# Side-chain edits in a minibinder against a MaoC-like protein

The target is a MaoC-like domain-containing protein from a Chloroflexota bacterium: MNAAKPVTAATVHAGQELPGFQRAITGMIMRTRQWHGTNIVHSDPAMAARQGMKKPPATGQISAAYIQEMCVAFLGEAMFFNSLLDVRFRRPVFEDERLAIGGTVAEVTPQPGGKKIAIHAWAKNQDGVEVTTARIEAFLPEKK

The starting design is a 75-residue minibinder: MRRIRELFIPASKEKPFTPEEVAELGSEALIAAYLRGLKKIPESFLEALDRNLPSLTITVNSDGSLKVVLEEEED

Co-folded model of the target and the binder:
């Protein structure tokens, strides 16, 4: 598979689909959390049960990172300047679930020097439930 | 009641990520990679990220500085 080039101000349009993908939530991924603190709800069944969950959930930032990965592939450098990522965590995600990561360009607004875009993104579990949703705003400059 | 935490990260003198570097990040380390201009991330911030948050917002300004906003529900 050849790497796709990021979208440009010339190629972007409303309704355009982002390069989505799927990820399985494995025990390996859940246990390789390099910057999680002392919150053991994600690894201790008894602690998860005290919070009303049937088993330890994955941390929310996993799905946010997947959405971000998709957005960087789509936007390239535009993700790192004059951008916003706004994530809402709707439902817990558990080991052995599969997340479908996707998004669409919701709005394209011409502006001096380029285009402002808004993206609606999601992570859906195997039952089609949007466990995480996000809005991304970015600016795509015209030719420099 | 919701609790708001904000973290402002000034622009780093380190080279910005390349698209290839960011594309290789697709794990929980991606938010930490946005913060790589800090040598130490406050532990309370990492613990808030580890909770079952309602929301997370990252703004990247034109000069490369970041604003990270967390909302969390208080128990």
């Amino acid at each position: 598979m050849n790497a796709a080039k990021p979208v440009t101000a010339a190629t972007v349009h409303a309704g355009q689909e982002l390069p989505g993908f799927q990820r399985a939530i494995t025990g390996m991924i859940m246990r390789t959390r390099q910057w999680h603190g002392t919150n053991i709800v994600h690894s201790d069944p008894a602690m998860a049960a005290r919070q009303g969950m049937k088993k330890p959930p994955a941390t929310g930032q996993i799905s946010a990172a997947y959405i971000q990965e998709m957005c960087v592939a789509f936007l390239g450098e535009a993700m790192f300047f004059n951008s916003l990522l706004d994530v809402r965590f709707r439902r817990p995600v558990f080991e052995d679930e599969r997340l479908a990561i996707g998004g669409t360009v919701a709005e394209v607004t011409p502006q001096p020097g380029g285009k402002k875009i808004a993206i609606h993104a999601w992570a859906k579990n195997q039952d089609g439930v949007e466990v995480t949703t996000a809005r991304i705003e970015a600016f795509l400059p015209e030719k420099k | 009641m919701r609790r708001i935490r904000e973290l402002f990260i000034p622009a780093s003198k380190e080279k910005p990520f390349t698209p290839e570097e960011v594309a290789e990040l697709g794990s929980e380390a991606l938010i930490a990679a946005y913060l790589r201009g800090l040598k130490k991330i406050p532990e309370s911030f990492l613990e808030a990220l580890d909770r079952n948050l309602p929301s997370l917002t990252i703004t990247v300004n034109s000069d490369g500085s970041l604003k990270v906003v967390l909302e969390e529900e208080e128990d």

The site on the target comprises a helical face running from Gln61 to Ala73, the nearby Phe80 and Phe81, an exposed strand from Asn82 to Phe89, and a loop region around Trp35. The binder lays its second strand alongside the target's strand and covers the rest with helices and loops. All structures and outcomes described here are computed by structure prediction, with no experimental measurement of binding. Each variant is built on and compared with the current lead, initially the starting design, and edited residues always belong to the binder.

## Glycine in place of Ser27 and Leu30

Ser27, in a loop, grazes the target's Ala65, while Leu30, in the second helix, rests on Ala65 and Gln68. With glycine at both positions, predicted binding is essentially unchanged, and the edits are set aside. The glycines only brush the target's helix, but the binder shifts and its Leu49 and Asp50 find new contacts, which may offset the lost packing.

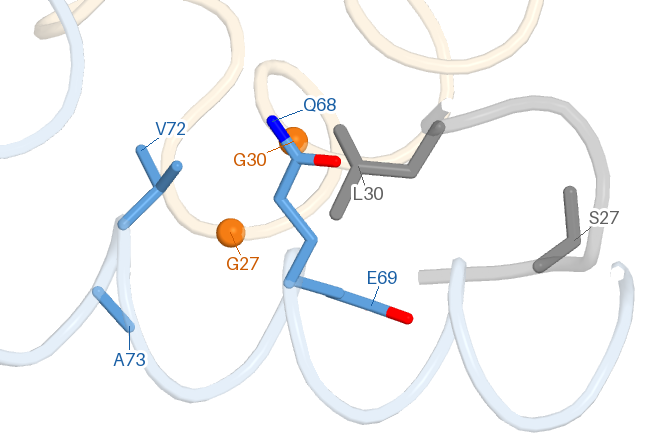
Gly27 and Gly30 near the target's Gln68, Glu69, Val72 and Ala73, with the old binder overlaid on the new pose, old side chains in gray, new residues in orange and target residues in blue. Only one of the repeated predictions is pictured each time, with dashes for its possible hydrogen bonds; only those that persist from model to model count as bonds in the text.

## Leucine in place of Ile31, aspartate in place of Pro54

In the starting design, Ile31 lies against the target's Trp35, and Pro54 forms a backbone hydrogen bond with its Phe89. The pair of edits is predicted to improve binding, and this variant becomes the current lead. Leu31 packs on the target's Gln61 and Ala65, and its backbone bonds to Gln68. Asp54 keeps the bond to Phe89, and the binder's Asn61 extends the strand pairing. Better helix packing or a more regular strand could be responsible; neither edit is tested alone.

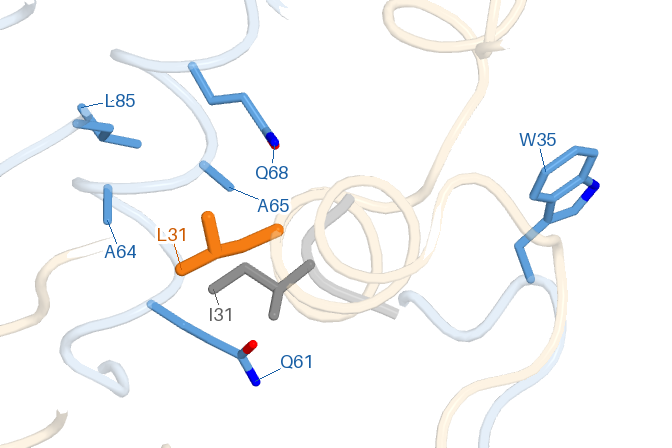
Leucine in place of Ile31, with the target's Trp35, Gln61, Ala65 and Gln68.

## Proline in place of Phe17

Phe17, in the loop before the first helix, makes only marginal contact with the target's Phe80 in the current lead. Proline here is predicted to improve binding and is carried forward. Its ring packs on Phe80, and the binder's Pro19, Ala23 and Glu28 gain contacts with the target's Ala73, Glu69 and Thr32, respectively, although two contacts elsewhere lapse. Proline probably stiffens the loop in a shape that seats the following helix.

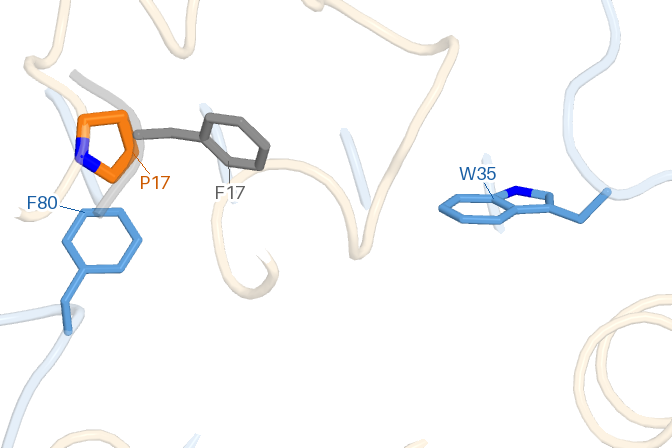
Proline in place of Phe17, with the target's Trp35 and Phe80.

## Lysine in place of Pro16, isoleucine in place of Ala32

Pro16 sits against the target's Phe80 and Phe81, whereas Ala32 hardly reaches its Trp35. Together the edits are predicted to impair binding severely, and both are discarded. Lys16 retains only Phe81, Ile32 has no stable partner, and the binder's residues 28, 30 and 31 each lose a contact. A flexible, charged side chain may suit the aromatic patch poorly, though either edit could contribute.

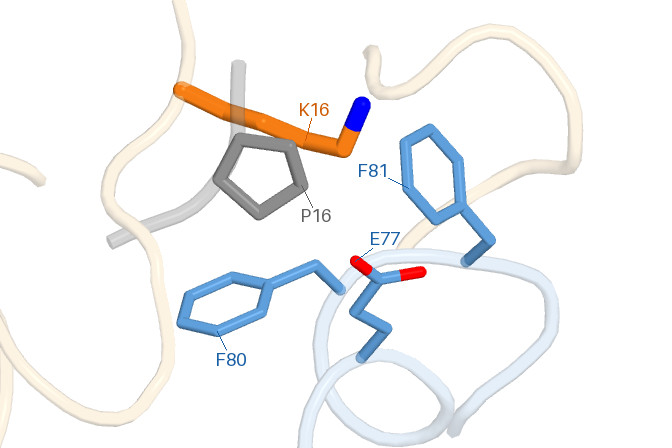
Lysine in place of Pro16, with the target's Glu77, Phe80 and Phe81.

## Asparagine in place of Asp50, tyrosine in place of Leu56

Asp50, in the third helix, loosely approaches the target's Asn39, His42, Thr59 and Gln61. Leu56 pairs through its backbone with the target's Val87 and packs on Phe89. The combination is predicted to impair binding and is not kept. Asn50 gains hydrogen bonds to Asn39 and Thr59, and Tyr56 adds packing on Val87, but the binder's Ser27, Glu28 and Leu30 each lose a contact. The local gains seem to cost fit elsewhere.

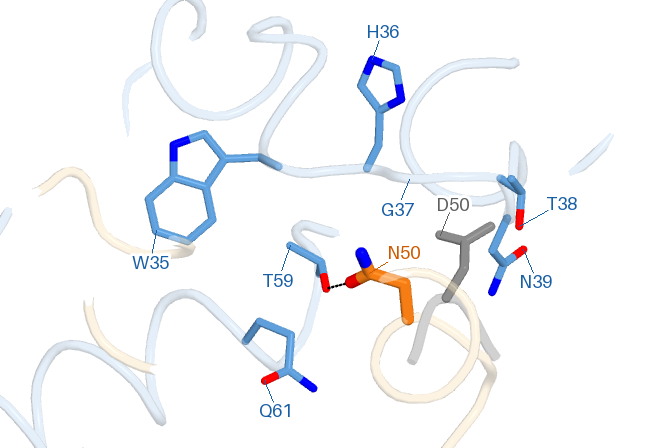
Asparagine in place of Asp50, with the target's Trp35 to Asn39, Thr59 and Gln61.

## Glycine in place of Ala23, glutamate in place of Leu53

Ala23 packs on the target's Glu69, and Leu53 on its Phe89. Binding is predicted to be impaired, so the current lead stands. Gly23 and the binder's Ser27 now form backbone bonds to the target's Arg33, while the binder's Val22 leaves the target's Val72. Glu53 scarcely meets Phe89. Glycine may loosen the first helix, and a carboxylate is a poor partner for an aromatic face.

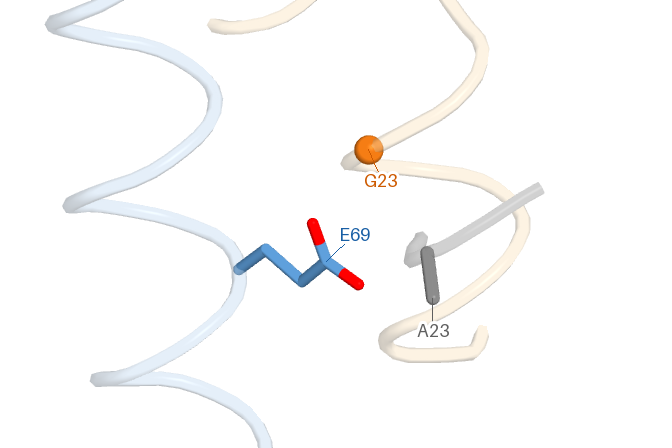
Glycine in place of Ala23 near the target's Glu69, with the old binder overlaid on the new pose.

## Glycine in place of Leu30

Leu30 now lies among the target's Trp35, Ala64, Ala65 and Gln68, with a backbone hydrogen bond to Gln68. Made alone, the edit to glycine is predicted to impair binding and is rejected. Only faint contact with Ala65 and Gln68 survives, suggesting an unfilled hollow. The earlier tolerance of Gly30 came in a different design, with a second edit and a shifted pose.

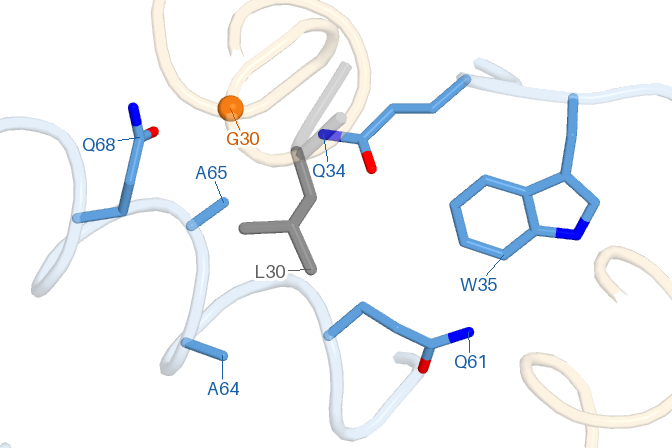
Glycine in place of Leu30, with the target's Trp35, Ala64, Ala65 and Gln68.

## Tryptophan in place of Leu30, leucine in place of Ile58

Leu30 occupies that same hollow, while Ile58 both pairs with and packs on the target's Leu85. This variant is predicted to impair binding and is dropped. Leu58 preserves both interactions. Trp30 bonds to the backbone of the target's Gln61 but loses Trp35, Ala64 and the bond to Gln68. The indole may be too bulky, although an effect of Leu58 cannot be excluded.

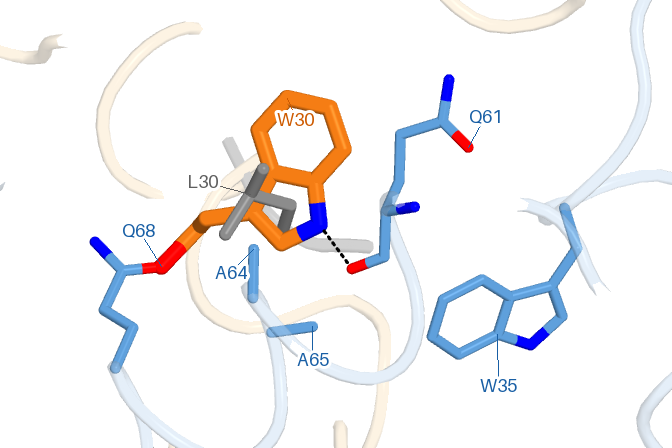
Tryptophan in place of Leu30, with the target's Trp35, Gln61, Ala64, Ala65 and Gln68.

## Alanine in place of Ser62

Ser62, just beyond the binder's second strand, hydrogen-bonds through its backbone to the target's Asn82. Alanine leaves predicted binding about the same, and serine stays. The bond persists, so the hydroxyl appears dispensable.

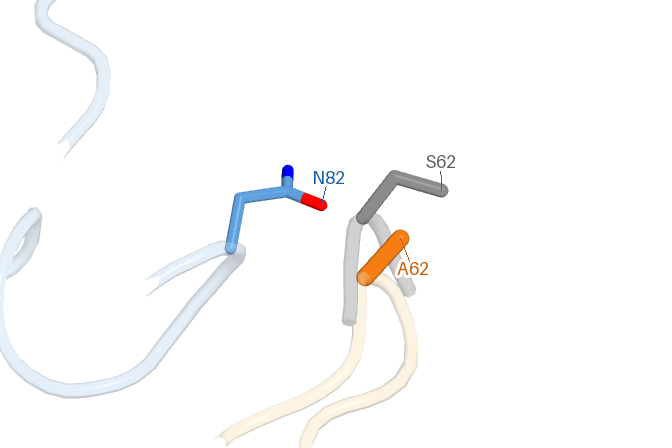
Alanine in place of Ser62, with the target's Asn82.

## Isoleucine in place of Glu28

Glu28, in the loop before the second helix, leans on the target's Thr32. Isoleucine is predicted to impair binding and is not adopted. It finds no lasting contact, and the binder's Ser27 and Leu30 lose packing on the target's helix. A side chain that branches close to the backbone may distort this loop.

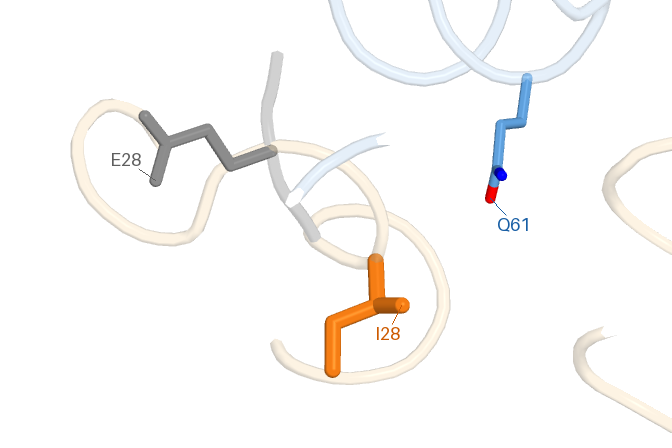
Isoleucine in place of Glu28 near the target's Gln61, with the old binder overlaid on the new pose.

## Tyrosine in place of Leu56

This edit, earlier combined with Asn50, is now made alone at the leucine that pairs with the target's Val87 and packs on Phe89. Again it is predicted to impair binding, and leucine remains. Tyr56 adds packing on the target's Val87 and Gln61 and a hydrogen bond to the latter, yet the binder's Glu28, Leu30 and Ile58 lose contacts. The larger ring probably displaces the surrounding interface.

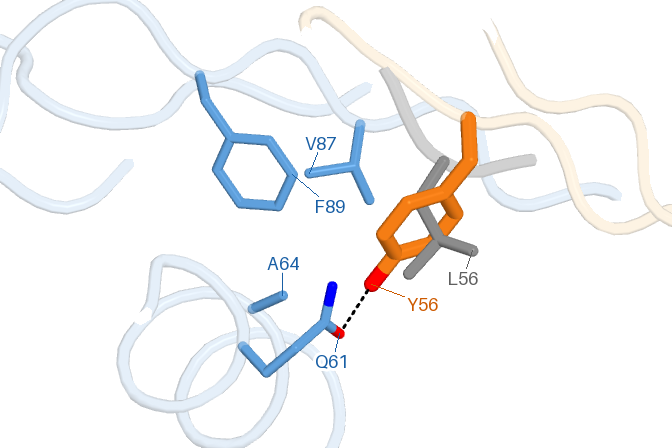
Tyrosine in place of Leu56, with the target's Gln61, Ala64, Val87 and Phe89.

## Methionine in place of Glu28, glutamate in place of Asp54

Glu28 touches the target's Thr32, and Asp54 pairs with its Phe89. No appreciable change in binding is predicted, and the current lead is retained. Both interactions survive. Since methionine preserves the Thr32 contact that isoleucine lost, position 28 seems to need a long, flexible side chain more than a charge.

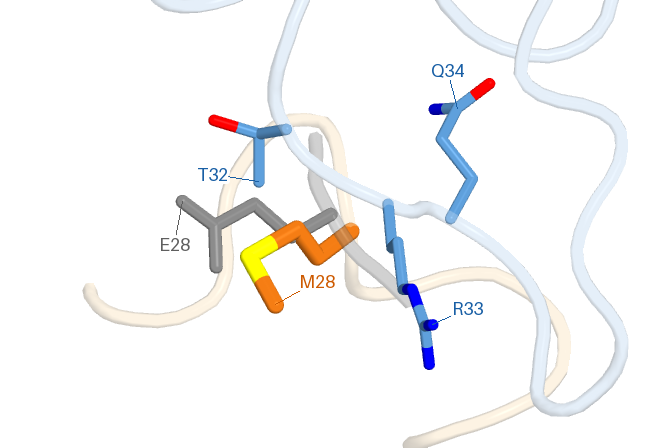
Methionine in place of Glu28, with the target's Thr32, Arg33 and Gln34.

## Isoleucine in place of Pro17

Pro17 rests on the target's Phe80. The edit is predicted to impair binding, so proline is kept. Ile17 still packs on Phe80, and the contacts do not explain the difference. That proline outperforms both phenylalanine and isoleucine points to backbone restraint as its likely advantage.

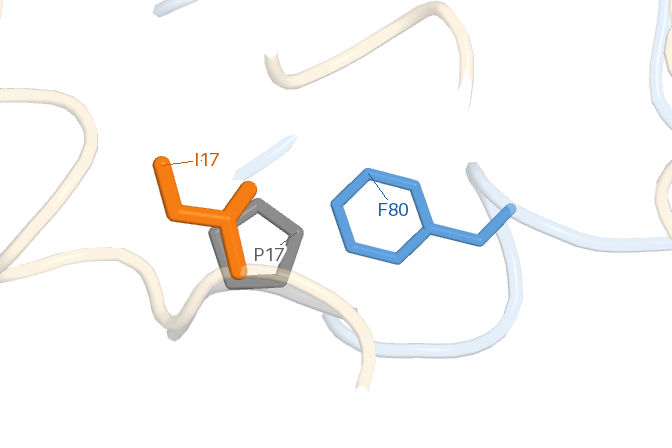
Isoleucine in place of Pro17, with the target's Phe80.

## Glutamine in place of Val22

Val22, in the first helix, packs against the target's Glu69 and Val72. Glutamine is predicted to impair binding and goes no further. It keeps Val72 and hydrogen-bonds to the target's Gln68, but the binder's Leu30 loses its own bond to Gln68, and Ala23 leaves Glu69. The longer polar side chain may compete for Gln68 and unseat the helix.

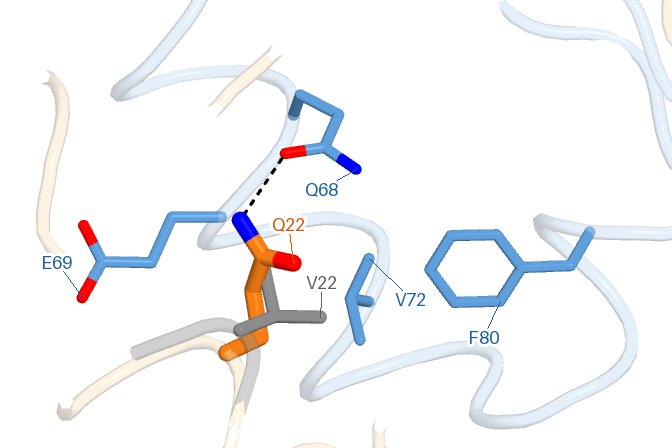
Glutamine in place of Val22, with the target's Gln68, Glu69, Val72 and Phe80.

## Isoleucine in place of Ala32, glycine in place of Asp50

Both original residues are peripheral in the current lead, Ala32 near the target's Trp35 and Asp50 near its Asn39 and His42. Predicted binding holds level, and neither edit is taken up. Ile32 again lacks a partner, while the Gly50 backbone bonds to Asn39 and His42. The tolerance of Ile32 here suggests that Lys16 drove the earlier severe loss, unless Gly50 is compensating.

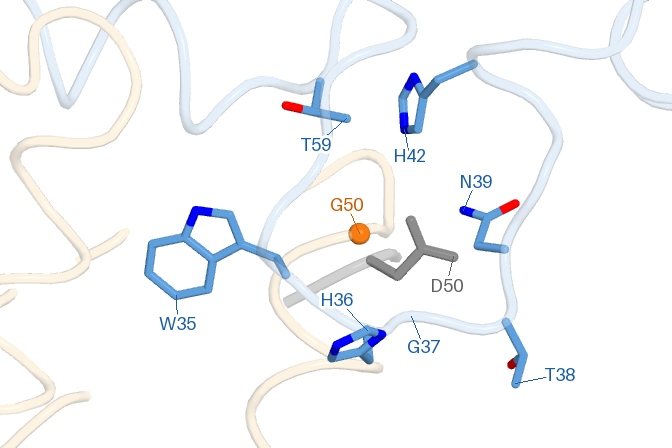
Glycine in place of Asp50, with the target's Trp35 to Asn39, His42 and Thr59.

## Valine in place of Ala33

Ala33, in the second helix, only skims the target's Gln68 and Phe80. Valine is predicted to improve binding, and the variant takes over as the current lead. Val33 packs on Phe80, its two additional carbons probably closing a small hydrophobic gap without disturbing other contacts.

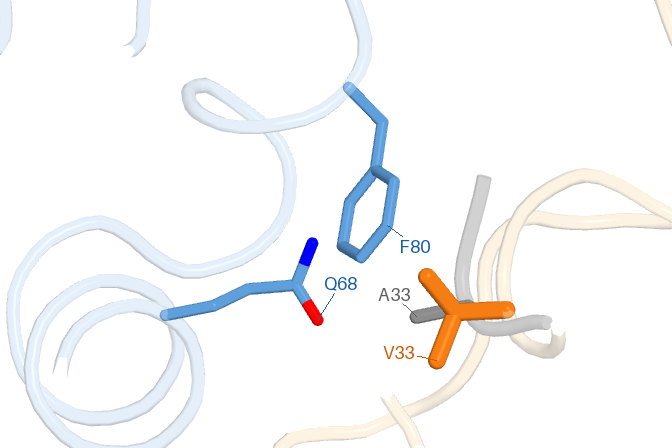
Valine in place of Ala33, with the target's Gln68 and Phe80.

## Methionine in place of Lys40, tryptophan in place of Ile41

In this binder loop, Lys40 has no regular contact with the target, and Ile41 just brushes its Trp35. The two edits are predicted to impair binding and are abandoned. Neither new side chain engages the target, while the binder's Leu30 and Tyr34 lose packing on the target's Ala64 and Phe80, respectively. The effect is presumably indirect, through the binder's own fold.

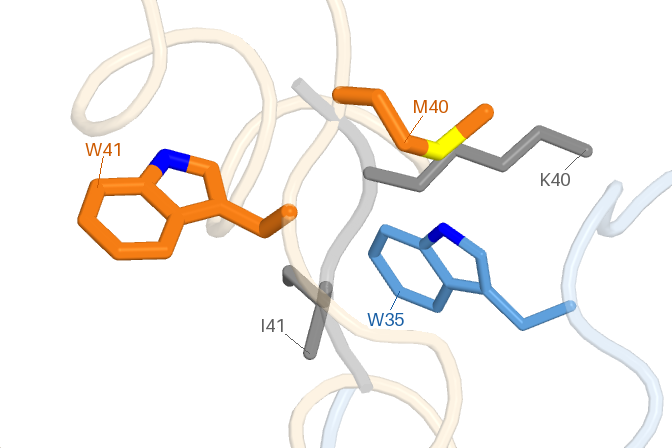
Methionine in place of Lys40 and tryptophan in place of Ile41, with the target's Trp35.

## Alanine in place of Gly26

Gly26, in the loop after the first helix, passes close to the target's Ala65, Tyr66 and Glu69. Adding a methyl group is predicted to impair binding, and glycine is retained. Ala26 has no consistent contact with the target. The turn may require a backbone conformation that glycine adopts more readily.

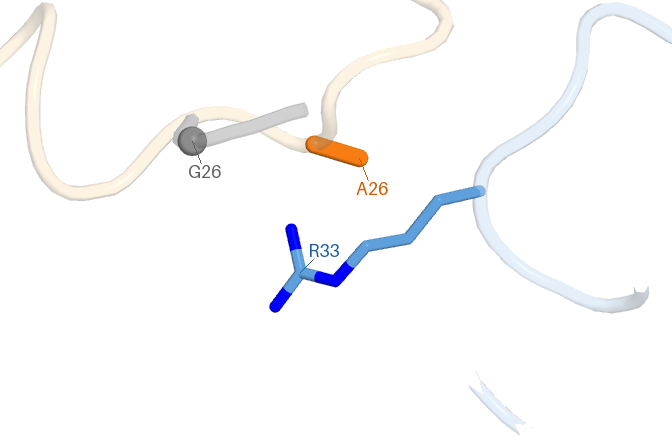
Alanine in place of Gly26 near the target's Arg33, with the old binder overlaid on the new pose.

## Glutamine in place of Val22, phenylalanine in place of Leu31

Val22 packs on the target's Glu69 and Val72, whereas Leu31 no longer has a steady target contact. This variant is predicted to impair binding greatly and is rejected. Phe31 reaches the target's Trp35, Gln61 and Ala65, but Gln22 keeps only Val72, and the binder's Pro19 and Ala23 lose their packing. Gln22 was already unfavorable alone, and the bulky ring may further lever the first helix away.

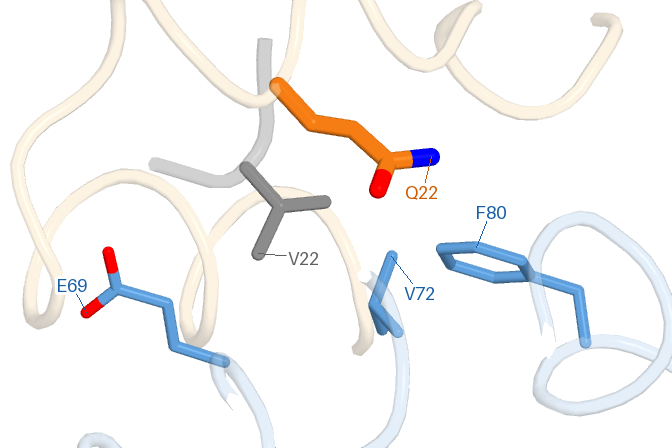
Glutamine in place of Val22, with the target's Glu69, Val72 and Phe80.

## The final design and what the target favors

The best design overall carries Pro17, Leu31, Val33 and Asp54. It has a confidently modelled interface and is predicted to bind far better than the starting design.

Its sequence is: MRRIRELFIPASKEKPPTPEEVAELGSEALLAVYLRGLKKIPESFLEALDRNLDSLTITVNSDGSLKVVLEEEED

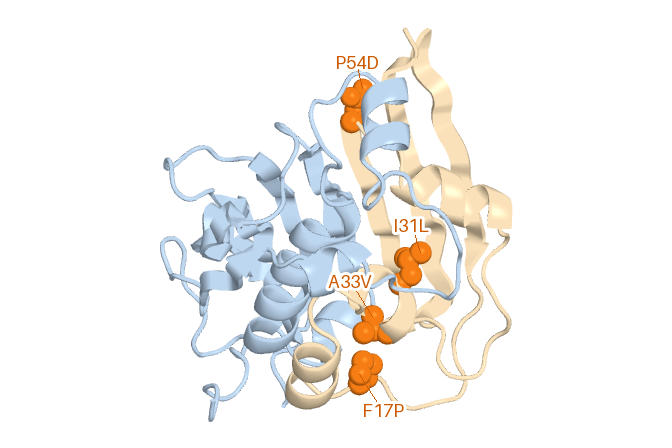
The final complex, with the target in pale blue, the binder in pale orange and the side chains that differ from the start as orange spheres.

The predictions favor a binder whose residues 54 to 61 pair by backbone hydrogen bonds with the target's Asn82 to Phe89, with aliphatic side chains at 53, 56 and 58 covering the target's Phe89 and Leu85. The target's Phe80 is best met by compact nonpolar residues, namely the binder's Pro16, Pro17, Val33 and Val60, alongside Tyr34, which also hydrogen-bonds to the target's Gln68. The target's helical face favors small side chains at binder positions 19, 22 and 23 and a medium-sized leucine at 30. The connecting loop does best with glycine at 26 and a long, flexible residue at 28.

The predictions argue against emptying position 30, branching at 28, and placing glutamine at 22 or tyrosine at 56. On paired edits alone, they also caution against charges at 16 and 53 and large aromatics at 30, 31 and 41. A new hydrogen bond or a larger contact offers little predicted benefit when it disturbs the packing around it.